The target is a glyoxylase-like metal-dependent hydrolase (beta-lactamase superfamily II) from Anaerospora.

Target sequence: MKLLALRKNVFYISGILNIGVIANERDEVLLIDAGLDERTARRVKVVLEECNFQLKGIVITHAHADHFGGACCLAEQLGARIYSSEVEKGVINTPILEAVSLFGGAYPPAELRRKFFYAPKVAVHGTVSPGRAEIEGFPLEVVDLSGHTLGQVGVAVEKVLFCADSIATSGQIHKQGILKHANIEQALQTCERLKFRKELIFVPSHGPVLDTISPLIAENQASINHIVTLILNMTDKPATVEDLLAQICAKKAVTIKSLSQYYVLHLSMLAYLGYLLDHARIAVIYRDNKQFFQRTLPGITQ

Starting minibinder sequence: MKYELESSDGEILILKDLKKDLEEKLKDPSFTIGVFEKKGDQLNFFYNKKEGKVLDVFIGKKAKAEDITIDELAKIIEEFQK

Predicted starting complex, target first:
């Protein structure tokens, strides 16, 4: 892990997850996310100590285990206060809820209770909302980046935007086939809002730091719209969610090999189906106690 | 002298002609942050392709320069590596 400077008093710790660092003139710092686990937290602690940084607080962008899994360790060992949006706080305070949501609201099996879906519990000291804010004495802007999760936020400071998981890289789009989004309407709205951001530097949670995000915004929008189009084409005749997932995975050359991979993809499919149902683009049919989806005809539900 | 330019993704490029090879690497549309290391010290910079400028240069936490050209950056790198 390396500390890299972006602007005066704005840094990030590079890694599998990019962790934002906002400093002041007293070498006190605020982090943006906390990594996956205690091992990551210990590495972050070493980086902060080598730089003579005193940790004051952590803003968690969203309640996925790779973003807040180190927060408990940093709060206990360094006294960091934890901040998140109101929606994400519920999961951060009760981390089994990430794994529960992945398993349809039911208690998940042990494989889904592993650290990638089940972070250590940590208390959230305060909540943040989009707009100008001051957190632990650090002035910044909280940015609404909802869609990947329902309450995801980013942080803007000194013309740097920490984008969280709002924008995926080209490699992520191709590798995953179906990007994880909890709310497709929000994800599309976030793409539109990002088009109007004027920052000089963009720091996604995964991948390289960017001087422009316009090409990736377009690619992310196209990826979402492509999945929508595939579902509509594959529901000319009634299809189950399992049929749709299998056909899309085949088209994207994705092979499902684990329980966790299946449920991540299935959750994403439900987000698309919910979006399409709400827009009356598909309808539900029940046959022999099986649930099917079928594309609607223009003018039937007007 | 050989210079080892590290990108933010950890890729390392050996620069034999510092200025020439740096100018060529900065044409890469995916490149933004470069890093040079010397005995536990670090120089990092951010290149803005739209303006054709280096926005900032840091040695450790300390700002060294801002809004400079590639020629000015090359001189700073040469001094850092001495």
């Amino acid at each position: 892990m390396k500390l890299l400077a972006l602007r005066k008093n704005v840094f990030y710790i590079s890694g599998i997850l990019n962790i934002g660092v906002i400093a002041n003139e007293r070498d006190e710092v605020l982090l943006i996310d906390a990594g996956l686990d205690e091992r990551t937290a210990r590495r972050v602690k070493v980086v902060l100590e080598e730089c003579n940084f005193q940790l004051k607080g952590i803003v968690i962008t969203h309640a996925h285990a790779d973003h807040f899994g180190g927060a408990c360790c940093l709060a206990e060992q360094l006294g960091a206060r934890i901040y998140s949006s109101e929606v994400e706080k519920g999961v951060i305070n009760t981390p089994i809820l990430e794994a529960v949501s992945l398993f349809g609201g039911a208690y998940p099996p042990a494989e889904l209770r592993r650290k990638f879906f089940y972070a250590p519990k940590v208390a959230v000291h305060g909540t943040v909302s989009p707009g100008r804010a001051e957190i632990e004495g650090f002035p910044l802007e909280v940015v609404d980046l909802s869609g990947h999760t329902l309450g995801q936020v980013g942080v803007a400071v000194e013309k740097v935007l920490f984008c969280a998981d709002s924008i995926a890289t080209s490699g992520q789009i191709h590798k995953q086939g179906i990007l994880k989004h909890a709310n497709i309407e929000q994800a599309l709205q976030t793409c539109e809002r990002l088009k109007f951001r004027k920052e000089l530097i963009f720091v996604p949670s995964h991948g390289p730091v960017l001087d422009t995000i316009s090409p990736l915004i377009a690619e992310n929008q196209a990826s979402i719209n492509h999945i929508v189009t595939l579902i509509l084409n594959m529901t000319d005749k009634p299809a189950t969610v399992e049929d749709l997932l299998a056909q899309i995975c085949a088209k994207k050359a994705v092979t499902i090999k684990s329980l966790s991979q299946y449920y991540v993809l299935h959750l994403s499919m439900l987000a698309y189906l919910g979006y399409l149902l709400d827009h009356a683009r598909i309808a539900v049919i029940y046959r022999d106690n099986k649930q099917f989806f079928q594309r609607t005809l223009p003018g039937i539900t007007q | 002298m050989k210079y080892e330019l590290e990108s933010s993704d950890g890729e390392i490029l050996i620069l034999k002609d510092l200025k020439k090879d740096l100018e060529e690497k900065l044409k890469d549309p995916s490149f933004t942050i470069g890093v040079f290391e010397k005995k536990g010290d670090q120089l990092n910079f951010f290149y803005n392709k739209k303006e054709g400028k280096v926005l900032d240069v840091f040695i450790g936490k300390k700002a060294k320069a801002e809004d400079i050209t590639i020629d000015e950056l090359a001189k700073i790198i040469e001094e850092f590596q001495k």

All structures and binding outcomes described here are computational predictions, not measurements.

## Round 1: I33P

I33P, in binder strand 3, is expected to reduce affinity sharply relative to the starting design, which remains the reference (the best design so far). Ile33 rests against target Tyr12 and Val209, whereas proline makes no stable contact. The adjacent binder Thr32 also loses its hold on target Val209 and Leu210. Proline probably both removes a hydrophobic contact and distorts the strand.

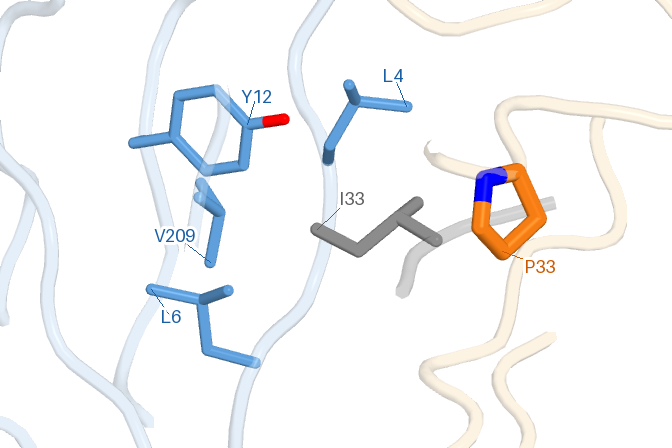
I33P near target Leu4, Leu6, Tyr12 and Val209, with the old side chain in gray, the new one in orange and target residues in blue. Throughout, dashed lines are the polar contacts of just the one model drawn; the description keeps to bonds found in a majority of the models.

## Round 2: K50E

Predicted affinity is essentially unchanged by the loop substitution K50E, which is not retained. Lys50 has no persistent partner, while glutamate touches target Thr212. This contact, and others gained with target Leu200 and Ile201, apparently bring little net benefit.

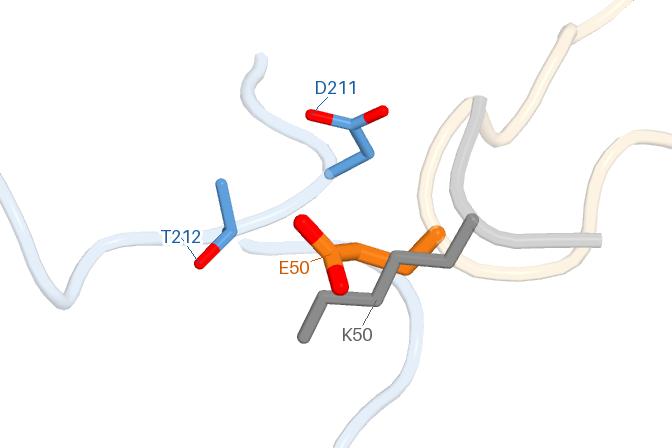
K50E beside target Asp211 and Thr212.

## Round 3: T32H

T32H, in a binder loop, leaves predicted affinity about level and is not carried forward. Like threonine, histidine hydrogen-bonds to the backbone of target Val209 and lies against Leu210 and Asp211. It adds a hydrogen bond to Asp211, but binder Lys49 loses its salt bridge to that residue. With the Val209 bond preserved, the gains and losses may cancel.

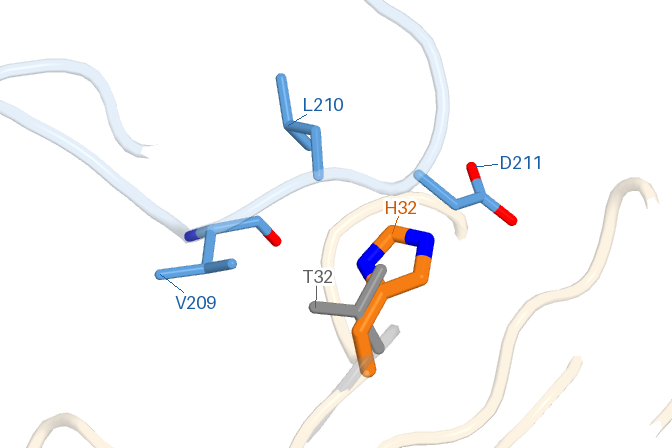
T32H with target Val209, Leu210 and Asp211.

## Round 4: Q42I

Q42I, in binder strand 4, is expected to have little effect on affinity, so the reference stands. Glutamine's hydrogen bond to the backbone of target Leu3 gives way to packing between isoleucine and target Lys2. The two interactions seem to be of similar value.

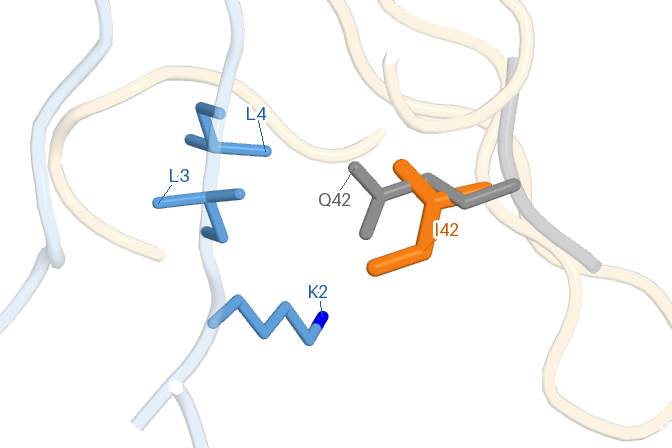
Q42I alongside target Lys2, Leu3 and Leu4.

## Round 5: N48H

With N48H, also in strand 4, predicted affinity rises, and the variant becomes the reference. Asn48 only grazes target Leu200 and Asp211. Histidine sits against both loop residues and hydrogen-bonds to the backbone of each, suggesting that its larger polar ring spans a gap that asparagine cannot fill.

Elsewhere, binder Gln42 and Leu55 gain contact with target Lys2 and Ile201, respectively. Binder Thr32 loses its packing against target Val209, and binder Lys49 its salt bridge to target Asp211.

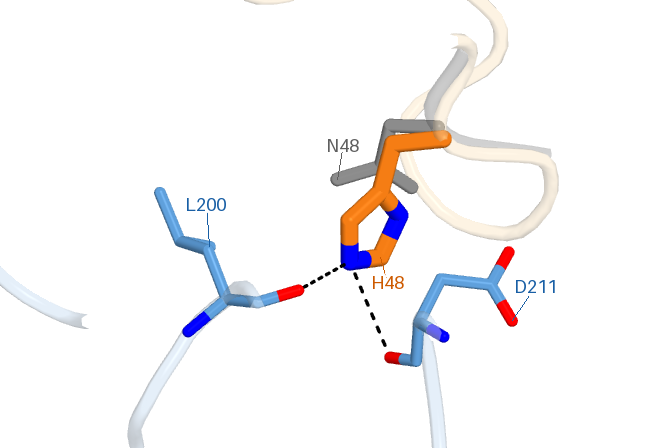
N48H with target Leu200 and Asp211.

## Round 6: L55R

L55R, in binder strand 5, is expected to reduce affinity and is discarded. Leucine makes hydrophobic contact with target Leu200 and Ile201. Arginine gives this up and brings a positive charge close to target Arg7, while binder His48 loses its bond to the backbone of target Asp211. Both lost packing and repulsion may contribute.

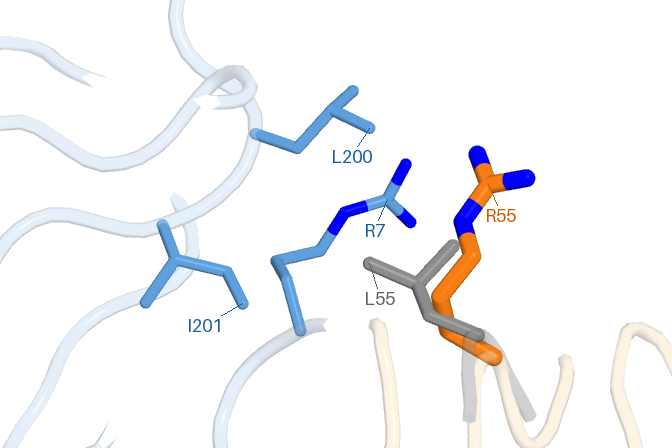
L55R near target Arg7, Leu200 and Ile201.

## Round 7: K61I

Predicted affinity falls steeply with the loop substitution K61I, and the reference is kept. Lys61 lies against target Phe11 and Phe53, forms a salt bridge with Asp27 and hydrogen-bonds to the backbone of Cys51. Isoleucine lacks the amino group for these polar interactions, a plausible cause of the decline. However, the variant cannot be placed reliably on the target, so its contacts are uncertain.

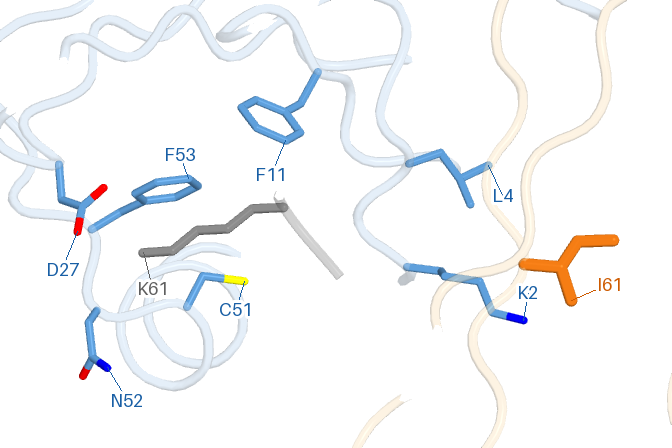
K61I overlaid on the reference pose, with surrounding target residues including Phe11, Asp27, Cys51 and Phe53.

## Round 8: K49E

K49E, in the loop after binder strand 4, lowers predicted affinity and is not adopted. The binder backbone here hydrogen-bonds to target Asp211 with either residue. Glutamate, however, places a negative charge near that aspartate, making repulsion the likely explanation.

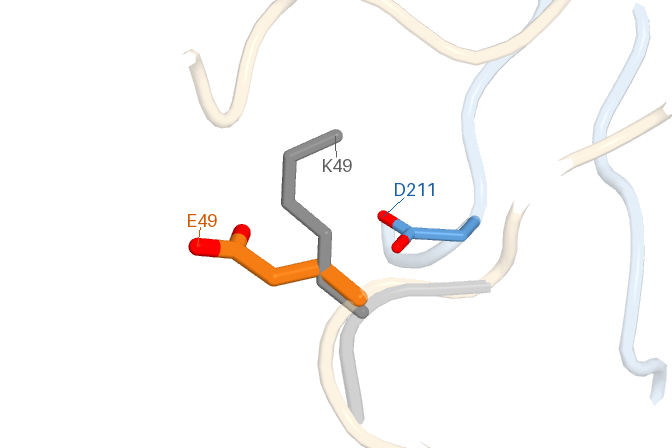
K49E next to target Asp211.

## Round 9: D56Q

No appreciable change in affinity is predicted for D56Q, in binder strand 5, and Asp56 stays. Aspartate contacts target Arg7 and forms a salt bridge with it, whereas glutamine only brushes target Leu6 and Arg7. The ion pair thus appears dispensable, perhaps because the cost of shedding water offsets its attraction.

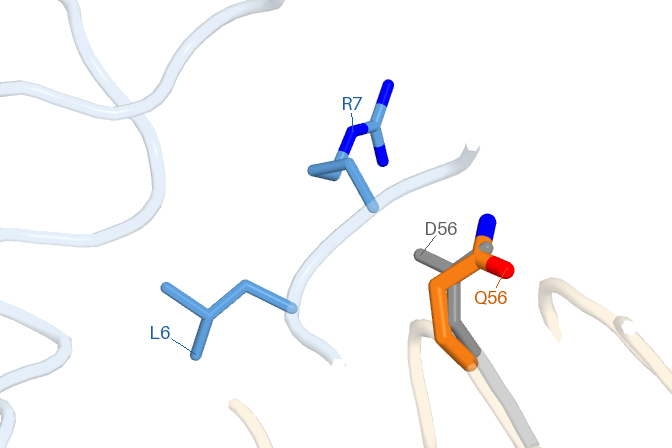
D56Q beside target Leu6 and Arg7.

## Round 10: K61N

The loop substitution K61N is expected to reduce affinity, leaving the reference in place. Asparagine still touches target Phe11 but loses the interactions with Phe53, Asp27 and Cys51. Since neither isoleucine nor asparagine replaces lysine, the site seems to favor a long aliphatic chain with a positive tip.

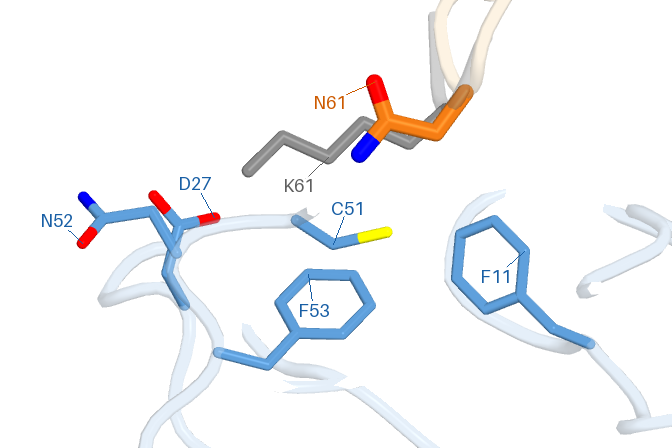
K61N with target Phe11, Asp27, Cys51, Asn52 and Phe53.

## Round 11: L55D

L55D, in strand 5, causes a large fall in predicted affinity and is rejected. Aspartate forms a salt bridge with target Arg7 but abandons Leu200 and Ile201, and binder His48 again loses its bond to target Asp211. Both charges fare worse than leucine here, which points to lost hydrophobic packing as the shared cause. Pairing with Arg7 does not compensate.

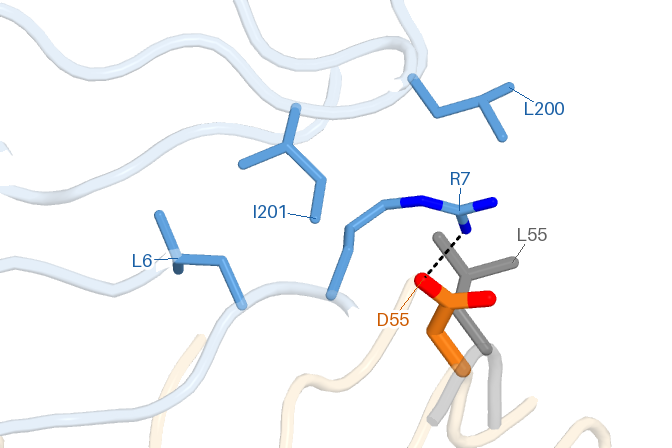
L55D near target Leu6, Arg7, Leu200 and Ile201.

## Round 12: F46W

F46W, in binder strand 4, is expected to reduce affinity greatly, so Phe46 is retained. Phenylalanine fits against target Ile201, Val209 and Asp211, and tryptophan loses the Val209 contact. Binder Thr32 and Asn44 also lose packing against target Asp211 and Leu4, respectively, and binder His48 loses its bond to Asp211. The bulkier ring probably pushes neighboring parts of the interface apart.

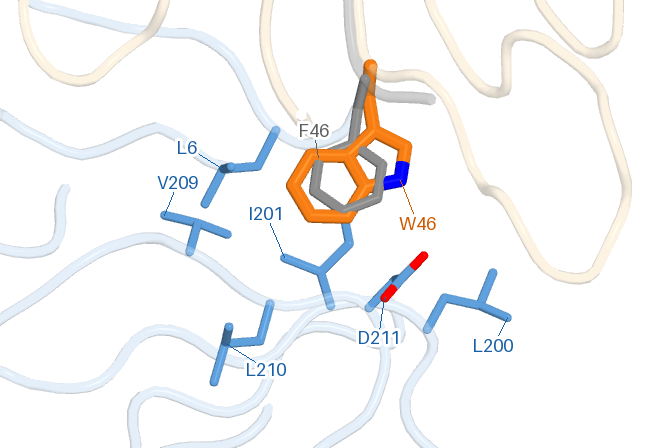
F46W among target residues including Ile201, Val209 and Asp211.

## Round 13: T32I

With the loop substitution T32I, predicted affinity falls markedly, and the reference is unchanged. Isoleucine preserves contact with target Leu210 and Asp211, but the hydrogen bond to the Val209 backbone disappears. Histidine keeps this bond and is tolerated in the starting design, so hydrogen bonding seems to matter more here than side-chain shape.

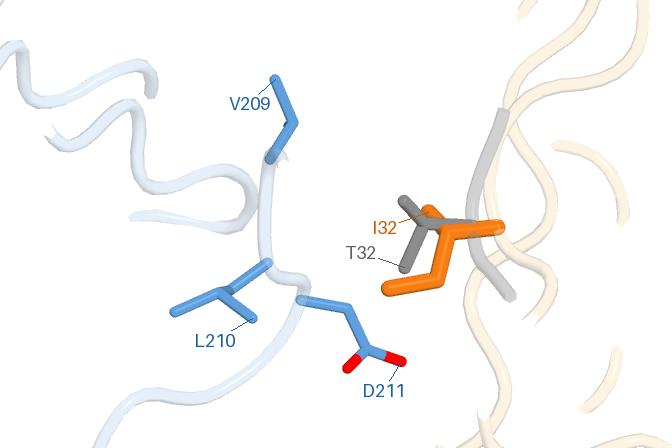
T32I beside target Val209, Leu210 and Asp211.

## Round 14: K49R

The loop substitution K49R is expected to enhance affinity and is carried forward. Arginine keeps the hydrogen bond from the binder backbone to target Asp211 and gains no contact, while binder Asp56 loses packing against target Arg7. The contacts do not explain the improvement, although arginine's broader charged group might suit the nearby aspartate.

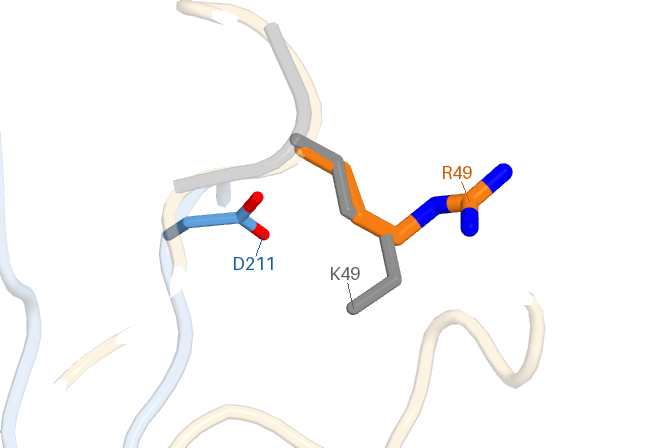
K49R next to target Asp211.

## Final design and interface preferences

The best design overall is N48H+K49R, with a predicted affinity far above that of the starting design.

Final sequence: MKYELESSDGEILILKDLKKDLEEKLKDPSFTIGVFEKKGDQLNFFYHRKEGKVLDVFIGKKAKAEDITIDELAKIIEEFQK

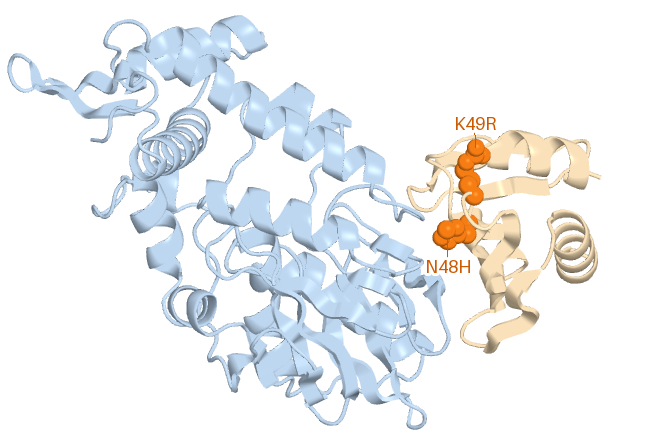
The final complex, with the target in pale blue, the binder in pale orange and the substituted side chains as orange spheres.

The predictions favor hydrophobic residues of suitable size on the binder strands: Ile33 against target Tyr12 and Val209, Phe46 against target Ile201 and Val209, and Leu55 against target Leu200 and Ile201. Beside these, they favor side chains that hydrogen-bond to the backbone of the target's loops, namely threonine or histidine at binder position 32 and histidine at 48. Arginine is preferred at 49, near target Asp211, and lysine at 61, where it reaches both the target's aromatic rings and Asp27.

Binder positions 42, 50 and 56 each tolerate the one substitution tried. Binder Glu6, Ser8, Glu37, Asn44 and Phe58 also contact the target, but their importance is untested. The predictions disfavor proline at 33, a larger ring at 46, either charge at 55, a nonpolar side chain at 32, a negative charge at 49 and shorter, uncharged residues at 61.